A tryptophan on a helix, beside a phenylalanine and an exposed beta strand, marks this binding site on bacterial ribosome hibernation promoting factor. All structures and outcomes here come from computational prediction, and none is measured in an experiment.

Target sequence: MQINIKGHHVELTDSLQEYVNSKFQKLERFFEHITNVHVILKLEKVNHIAEATLHVSQGDIHAAADEENMYAAIDSLVDNWYVS

Starting minibinder, 72 residues: SPPSRRRMTGVRLGGRPLQVPIEDKEIRRAFNRRILKLQSKASPETILKAIEEFIKKHNLEISDEPFEVLEQ

Structure prediction before any mutation:
């Protein structure tokens, strides 16, 4: 699984990139056919937005989340697909 | 005016974009998990049928407007 991260008005620190990578690598444990993940991290005023497009066998799926901080936004983003 | 927190789930099947705005977080999570699972192993026709059934069950709206996917 290849993970690509882009920031819009957000500095992509090593900690932030590691957090994103860790979260999506855990998602692969449940969905073995994810080939690519494209992540955008954006800041709009006070809204921290995390978006992702997952490339799988039959096409793409896109989702987003916004929260009061970027780590929370990433958590909410992956919650779209996490098994619980 | 649309809520700023409203995010659409975008699905692309055989090059055809489909956007499903789902405001309820738990309904959106159920949709996204189901579609991701189906997209790994099911045919596009099966996935479209599952989307239609989900939309009817939850009285959702859909849009066929294109969405941009980041490509590198």
């Amino acid at each position: 699984m290849q993970i690509n991260i882009k920031g819009h008005h957000v500095e992509l620190t090593d900690s932030l990139q590691e957090y994103v990578n860790s979260k999506f690598q855990k998602l692969e444990r449940f969905f073995e056919h994810i080939t690519n993940v494209h992540v955008i991290l954006k800041l709009e005023k006070v809204n921290h937005i995390a978006e992702a497009t997952l490339h799988v066998s039959q096409g793409d799926i896109h989702a987003a989340a916004d929260e009061e901080n970027m780590y929370a936004a990433i958590d909410s983003l992956v919650d779209n697909w996490y098994v619980s | 005016s649309p809520p700023s927190r409203r995010r659409m789930t975008g699905v692309r099947l055989g090059g055809r974009p489909l956007q499903v705005p789902i405001e309820d977080k738990e309904i959106r999570r159920a949709f996204n998990r189901r579609i991701l699972k189906l997209q790994s192993k099911a045919s596009p026709e099966t996935i479209l049928k599952a989307i239609e059934e989900f939309i009817k069950k939850h009285n959702l709206e859909i849009s066929d407007e294109p969405f941009e996917v980041l490509e590198q």

At the start, binder Gly10 and Arg12 form backbone hydrogen bonds with target His62 and Asp60, pairing two strands. The binder's second helix lies against target Phe31, Ile61 and Trp81. Each round mutates the binder, working from the best design so far.

## Round 1: positions 32 and 70

Valine in place of Asn32, with arginine in place of Leu70, scores below the starting design. Asn32 hydrogen-bonds to target Asn80, and Leu70 rests on target His38 and Ile40. The variant has no reliable placement. Valine's lack of a polar side chain may contribute, but either mutation could be responsible.

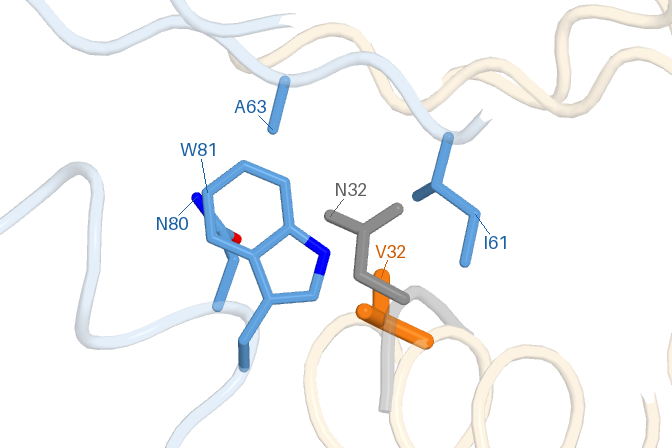
Valine (orange) in place of Asn32 (gray), with target Ile61, Asn80 and Trp81 in blue. The close-ups each come from a single predicted structure, whose polar contacts are dashed; only those that persist from model to model count as bonds in the text.

## Round 2: positions 29 and 42

Histidine in place of Arg29, with glutamine in place of Ala42, is disfavored by the calculation. Arg29 hydrogen-bonds to target Asp79, Tyr82 and Ser84, while Ala42 only grazes target Gln58. Histidine may lack arginine's reach, though the new arrangement is too uncertain to tell.

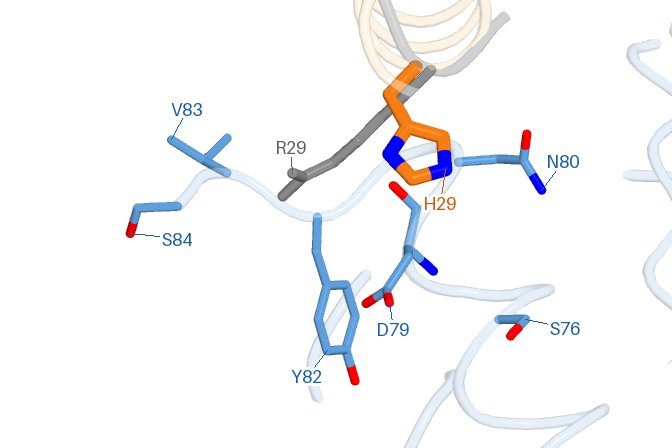
Histidine in place of Arg29, near target Asp79, Tyr82 and Ser84.

## Round 3: positions 4 and 12

Leucine in place of Ser4 and tryptophan in place of Arg12 together score below the start. Ser4 has no stable target contact, whereas Arg12 pairs with target Asp60. No dependable complex emerges, perhaps because a bulky ring suits that acidic neighbor less than arginine does.

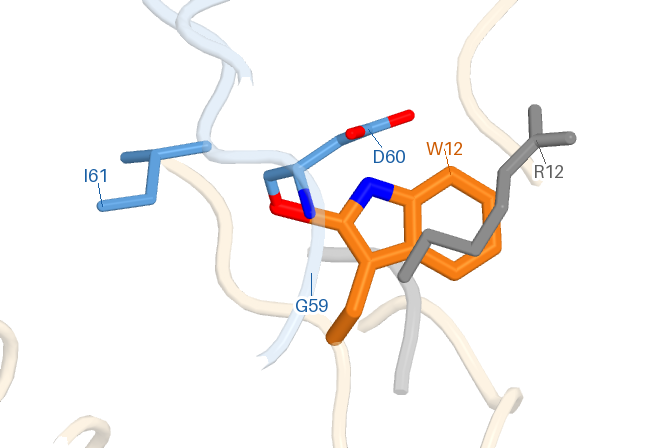
Tryptophan in place of Arg12, beside target Gly59, Asp60 and Ile61.

## Round 4: positions 7 and 43

Valine in place of Arg7, with glutamine in place of Ser43, is disfavored. Arg7 has no lasting target partner and Ser43 only brushes target Gln58, so the contacts do not explain why the binder's placement is uncertain.

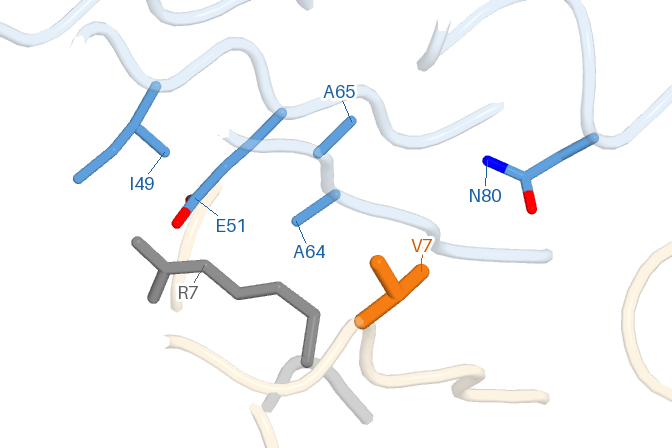
Valine in place of Arg7, with target Glu51, Ala64 and Ala65.

## Round 5: position 33

Valine in place of Arg33 scores far above the start and is carried forward. Arginine lies against target Trp81 and Val83 and hydrogen-bonds to the backbone of target Tyr82. Valine gives up that bond, keeps the packing and adds target Phe31. Elsewhere, binder Arg6 meets target Ala65 and binder Leu36 meets target Val56, while binder Arg29 loses its bonds to target Tyr82 and Ser84. A compact nonpolar side chain in this hydrophobic patch appears to be worth more than the lost hydrogen bonds.

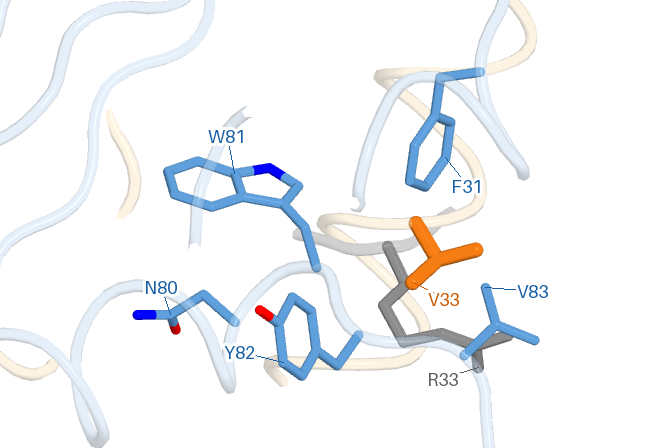
Valine in place of Arg33, among target Phe31, Trp81 and Val83.

## Round 6: positions 33 and 68

Tryptophan in place of Val33, with histidine in place of Glu68, is strongly disfavored. Glu68 scarcely reaches target His62, while Val33 sits among target Phe31, Trp81 and Val83. Tryptophan may overfill that space, but the variant lacks a trustworthy pose and neither mutation is tested alone.

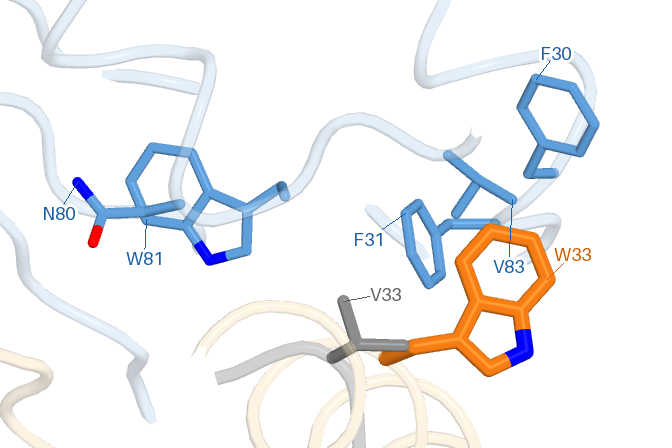
Tryptophan in place of Val33, with target Phe30, Phe31 and Trp81.

## Round 7: positions 10 and 13

Alanine in place of Gly10, with valine in place of Leu13, is favored by the calculation, and both are kept. Ala10 retains the backbone bond to target His62, and Val13, like leucine, only skims target Gln58. Binder Val11, Gln39 and Val69 gain contacts with target Ile61, Gly59 and His62, respectively, while binder Ile47 leaves target Gln58. Alanine is less flexible than glycine and valine suits beta structure, so the pair may steady the strand.

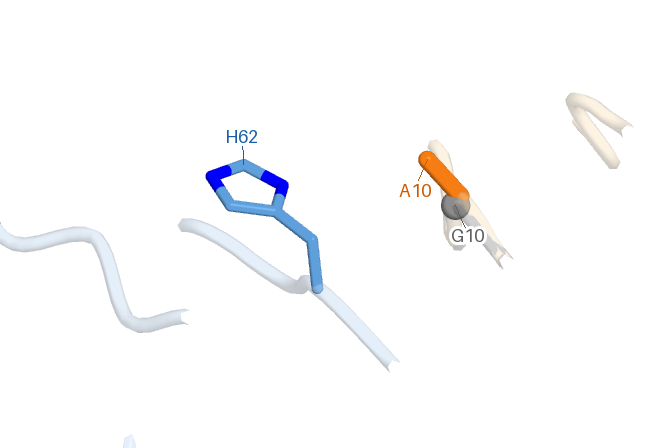
Alanine in place of Gly10, beside target His62.

## Round 8: position 36

Isoleucine in place of Leu36 scores below the best design so far. Both touch target Phe31, Val56 and Trp81, but isoleucine trades target Leu54 for Ile34. Binder Ser40 also shifts its hydrogen bonding from target Ser57 to Glu32. Since the two side chains are isomers, shape probably matters here as well as hydrophobicity.

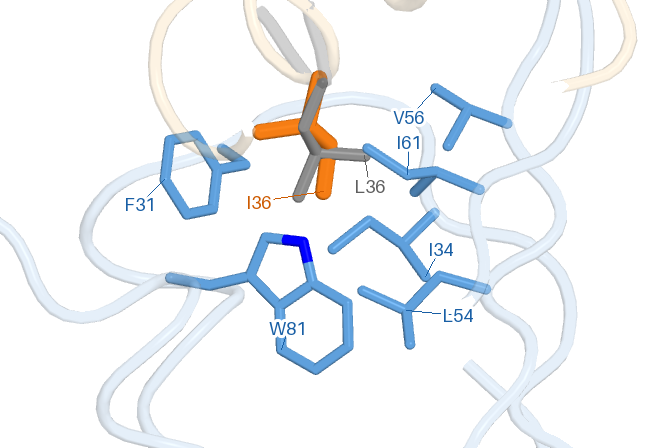
Isoleucine in place of Leu36, among target Phe31, Ile34, Leu54 and Trp81.

## Round 9: positions 11 and 29

Serine in place of Val11, with lysine in place of Arg29, is strongly disfavored. Val11 rests against target Ile61, while Arg29 now makes only glancing contacts. The variant cannot be placed reliably. Losing nonpolar cover for target Ile61 is a plausible cost, although lysine may contribute.

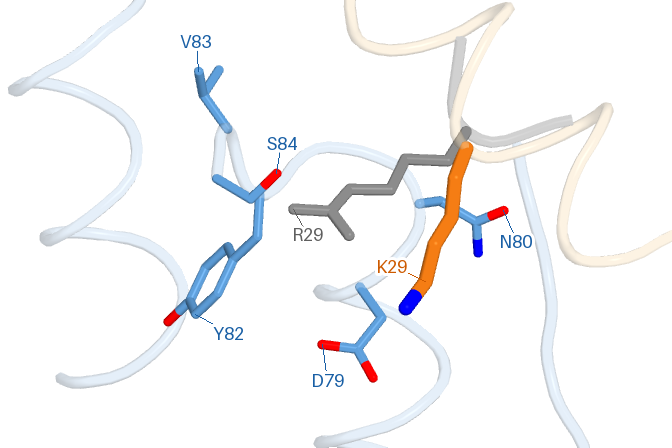
Lysine in place of Arg29, overlaid on the earlier pose near target Asp79 and Asn80.

## Round 10: position 10

Valine in place of Ala10 scores about level with the best design so far, so alanine stays. The backbone bond to target His62 persists. Binder Ile47 regains target Gln58 as binder Gln39 loses target Gly59. Position 10 seems to work mainly through its backbone, which would explain the tolerance.

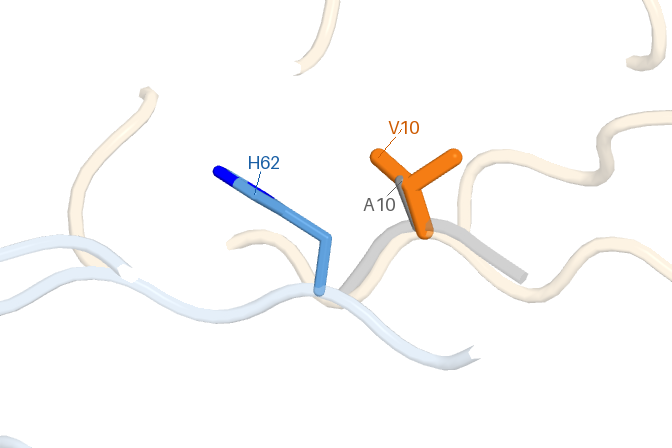
Valine in place of Ala10, beside target His62.

## Round 11: positions 29 and 36

Asparagine in place of Arg29 and lysine in place of Leu36 score far below the best design so far. Arg29 is peripheral, but Leu36 nestles among target Phe31, Leu54, Val56 and Trp81. Burying a charge there is probably costly, though no credible pose results and the two effects cannot be separated.

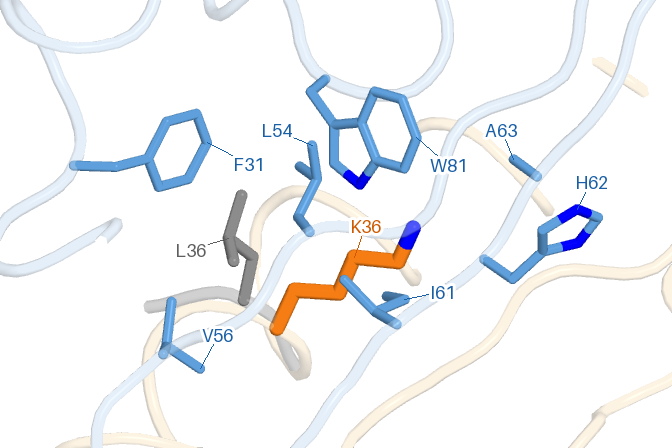
Lysine in place of Leu36, overlaid on the earlier pose among target Phe31, Leu54 and Trp81.

## Round 12: position 36

Histidine in place of Leu36 is strongly disfavored by the calculation. This single mutation turns a design with leucine well packed into one without a settled placement. A flat, polar ring is presumably a poor match for the target's nonpolar pocket.

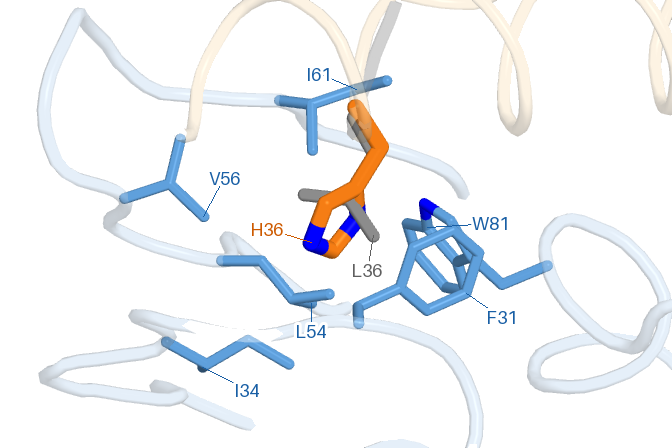
Histidine in place of Leu36, with target Phe31, Leu54, Val56 and Trp81.

## Round 13: positions 28 and 29

Alanine in place of Arg28, with methionine in place of Arg29, scores far below the best design so far. Arg28 hydrogen-bonds to target Asn80, and Arg29 lies near acidic target Asp79. The new geometry is unresolved, but losing that bond, the positive charges or both could matter.

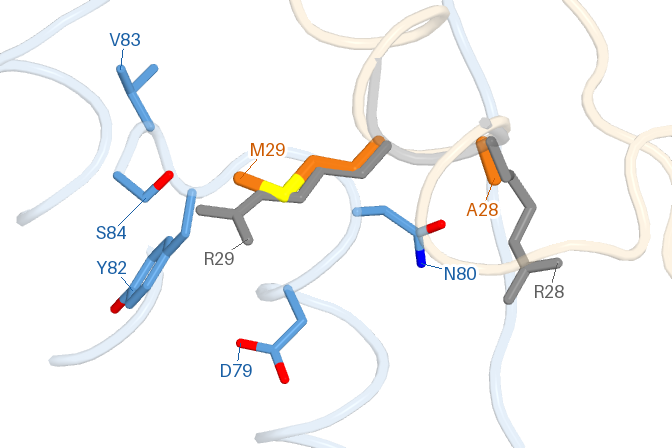
Alanine and methionine in place of Arg28 and Arg29, overlaid on the earlier pose near target Asp79 and Asn80.

## Round 14: positions 32 and 39

Threonine in place of Asn32, with serine in place of Gln39, is heavily disfavored. Threonine bonds to the backbone of target Asn80 but loses asparagine's packing against target Ile61 and Trp81. Serine exchanges bonds with target Gln58 and Asp60 for one with target His33. Binder Val33 and Leu36 also lose target Phe31 and Leu54, respectively, suggesting that the helix sits less snugly.

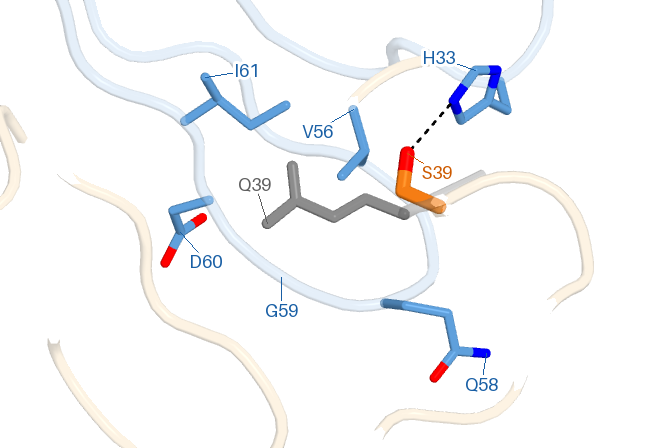
Serine in place of Gln39, with target His33, Val56, Gln58 and Asp60.

## Round 15: positions 39 and 53

Leucine in place of Gln39, with aspartate in place of Glu53, scores above the best design so far, and both are carried forward. Leucine loses glutamine's bond to the backbone of target Asp60, keeps the backbone bond to target Gln58, and lies across target Val56 and the stretch from Gln58 to Ile61. Position 53 has no stable target contact before or after. Broader nonpolar packing is therefore the likelier explanation, though leucine is not tested alone.

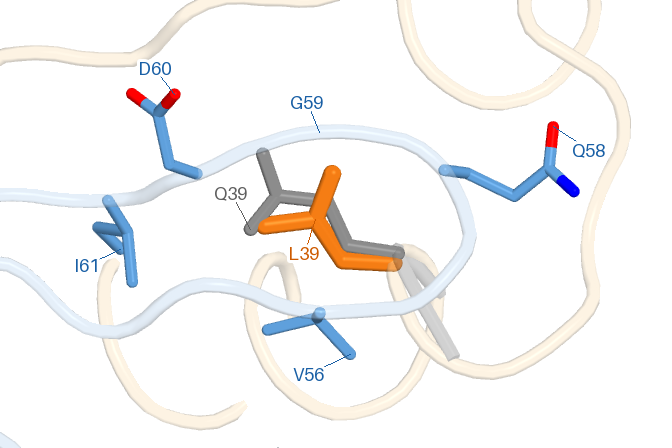
Leucine in place of Gln39, with target Val56, Gln58 and Ile61.

## Round 16: positions 39 and 40

Glycine in place of Leu39, with glutamate in place of Ser40, is disfavored. Glycine bonds to the backbone of target Ser57 and Gln58 but loses all of leucine's packing. Glutamate hydrogen-bonds to target Glu32 and His33, which serine only touches. The added bonds apparently do not make up for the lost packing, and glycine may also loosen the helix.

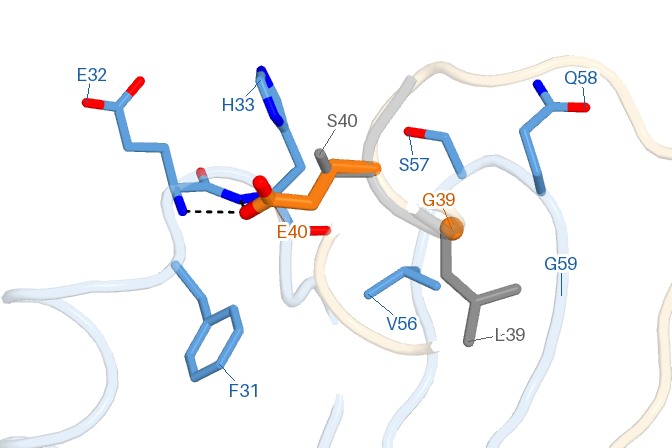
Glycine and glutamate in place of Leu39 and Ser40, near target Glu32, His33 and Gln58.

## Round 17: positions 44 and 70

Serine in place of Pro44, with phenylalanine in place of Leu70, is neither favored nor disfavored, and the pair is not kept. Serine loses proline's faint contact with target Gln58. Leucine only grazes target Glu51 and Thr53, whereas phenylalanine settles on target Thr53, Asp60 and His62 without a net gain.

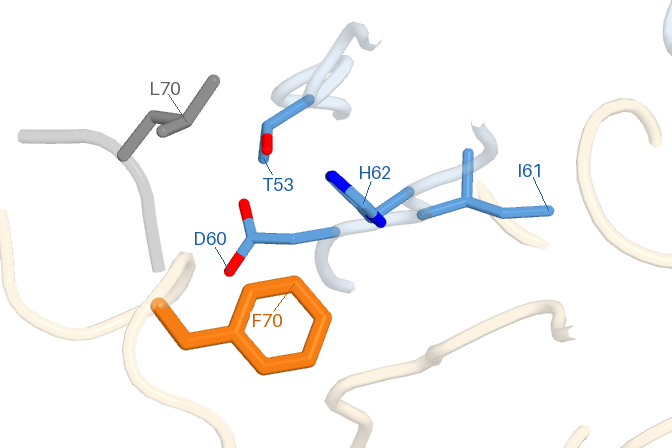
Phenylalanine in place of Leu70, near target Thr53 and His62, with the old binder overlaid on the new pose.

## Round 18: positions 59 and 70

Glycine in place of Asn59, with phenylalanine in place of Leu70, scores about the same as the best design so far, which stands. Neither residue at 59 engages the target, and phenylalanine again meets target Thr53, Asp60 and His62. The repeated result suggests that extra contact from this tail adds little.

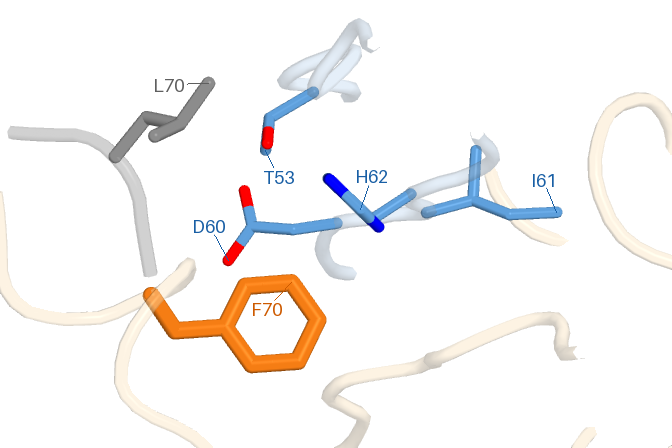
Phenylalanine in place of Leu70, near target Asp60 and His62, with the old binder superimposed on the new pose.

## What the target wants

The best design overall comes from round 15 and scores far above the start. It carries Ala10, Val13, Val33, Leu39 and Asp53.

Final sequence: SPPSRRRMTAVRVGGRPLQVPIEDKEIRRAFNVRILKLLSKASPETILKAIEDFIKKHNLEISDEPFEVLEQ

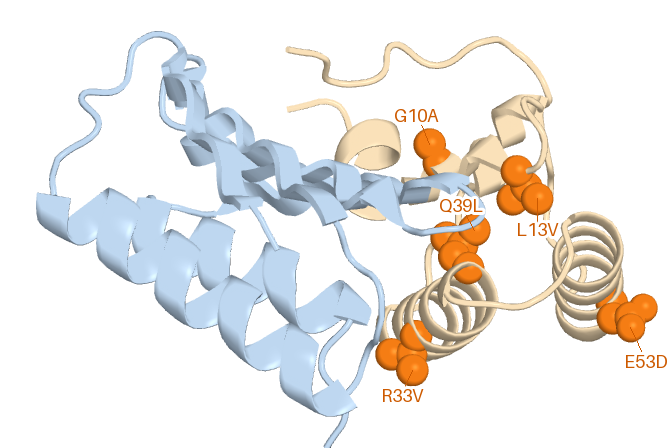
The final complex, with the target pale blue, the binder pale orange and side chains that differ from the start as orange spheres.

The predictions favor a binder helix with well-fitted nonpolar side chains: a compact valine at 33 against target Phe31, Trp81 and Val83, leucine at 36 reaching target Leu54, and probably leucine at 39 across target Val56 and Ile61. At the polar rim, they favor designs that keep binder Arg28, Arg29 and Asn32 near target Asp79 and Asn80, although that evidence comes from paired mutations.

Alongside the helix, the favored designs pair the backbone of binder positions 10 and 12 with target His62 and Asp60. Alanine or valine serves at 10, and binder Val11 covers target Ile61.

The predictions argue against arginine at 33 and against isoleucine or histidine at 36. Less directly, they discourage a bulky ring at 33, a charge at 36, serine at 11 and very small residues at 39. For predicted binding, a close fit to the hydrophobic patch around target Trp81 appears to count for more than extra hydrogen bonds or contacts from the binder's tail.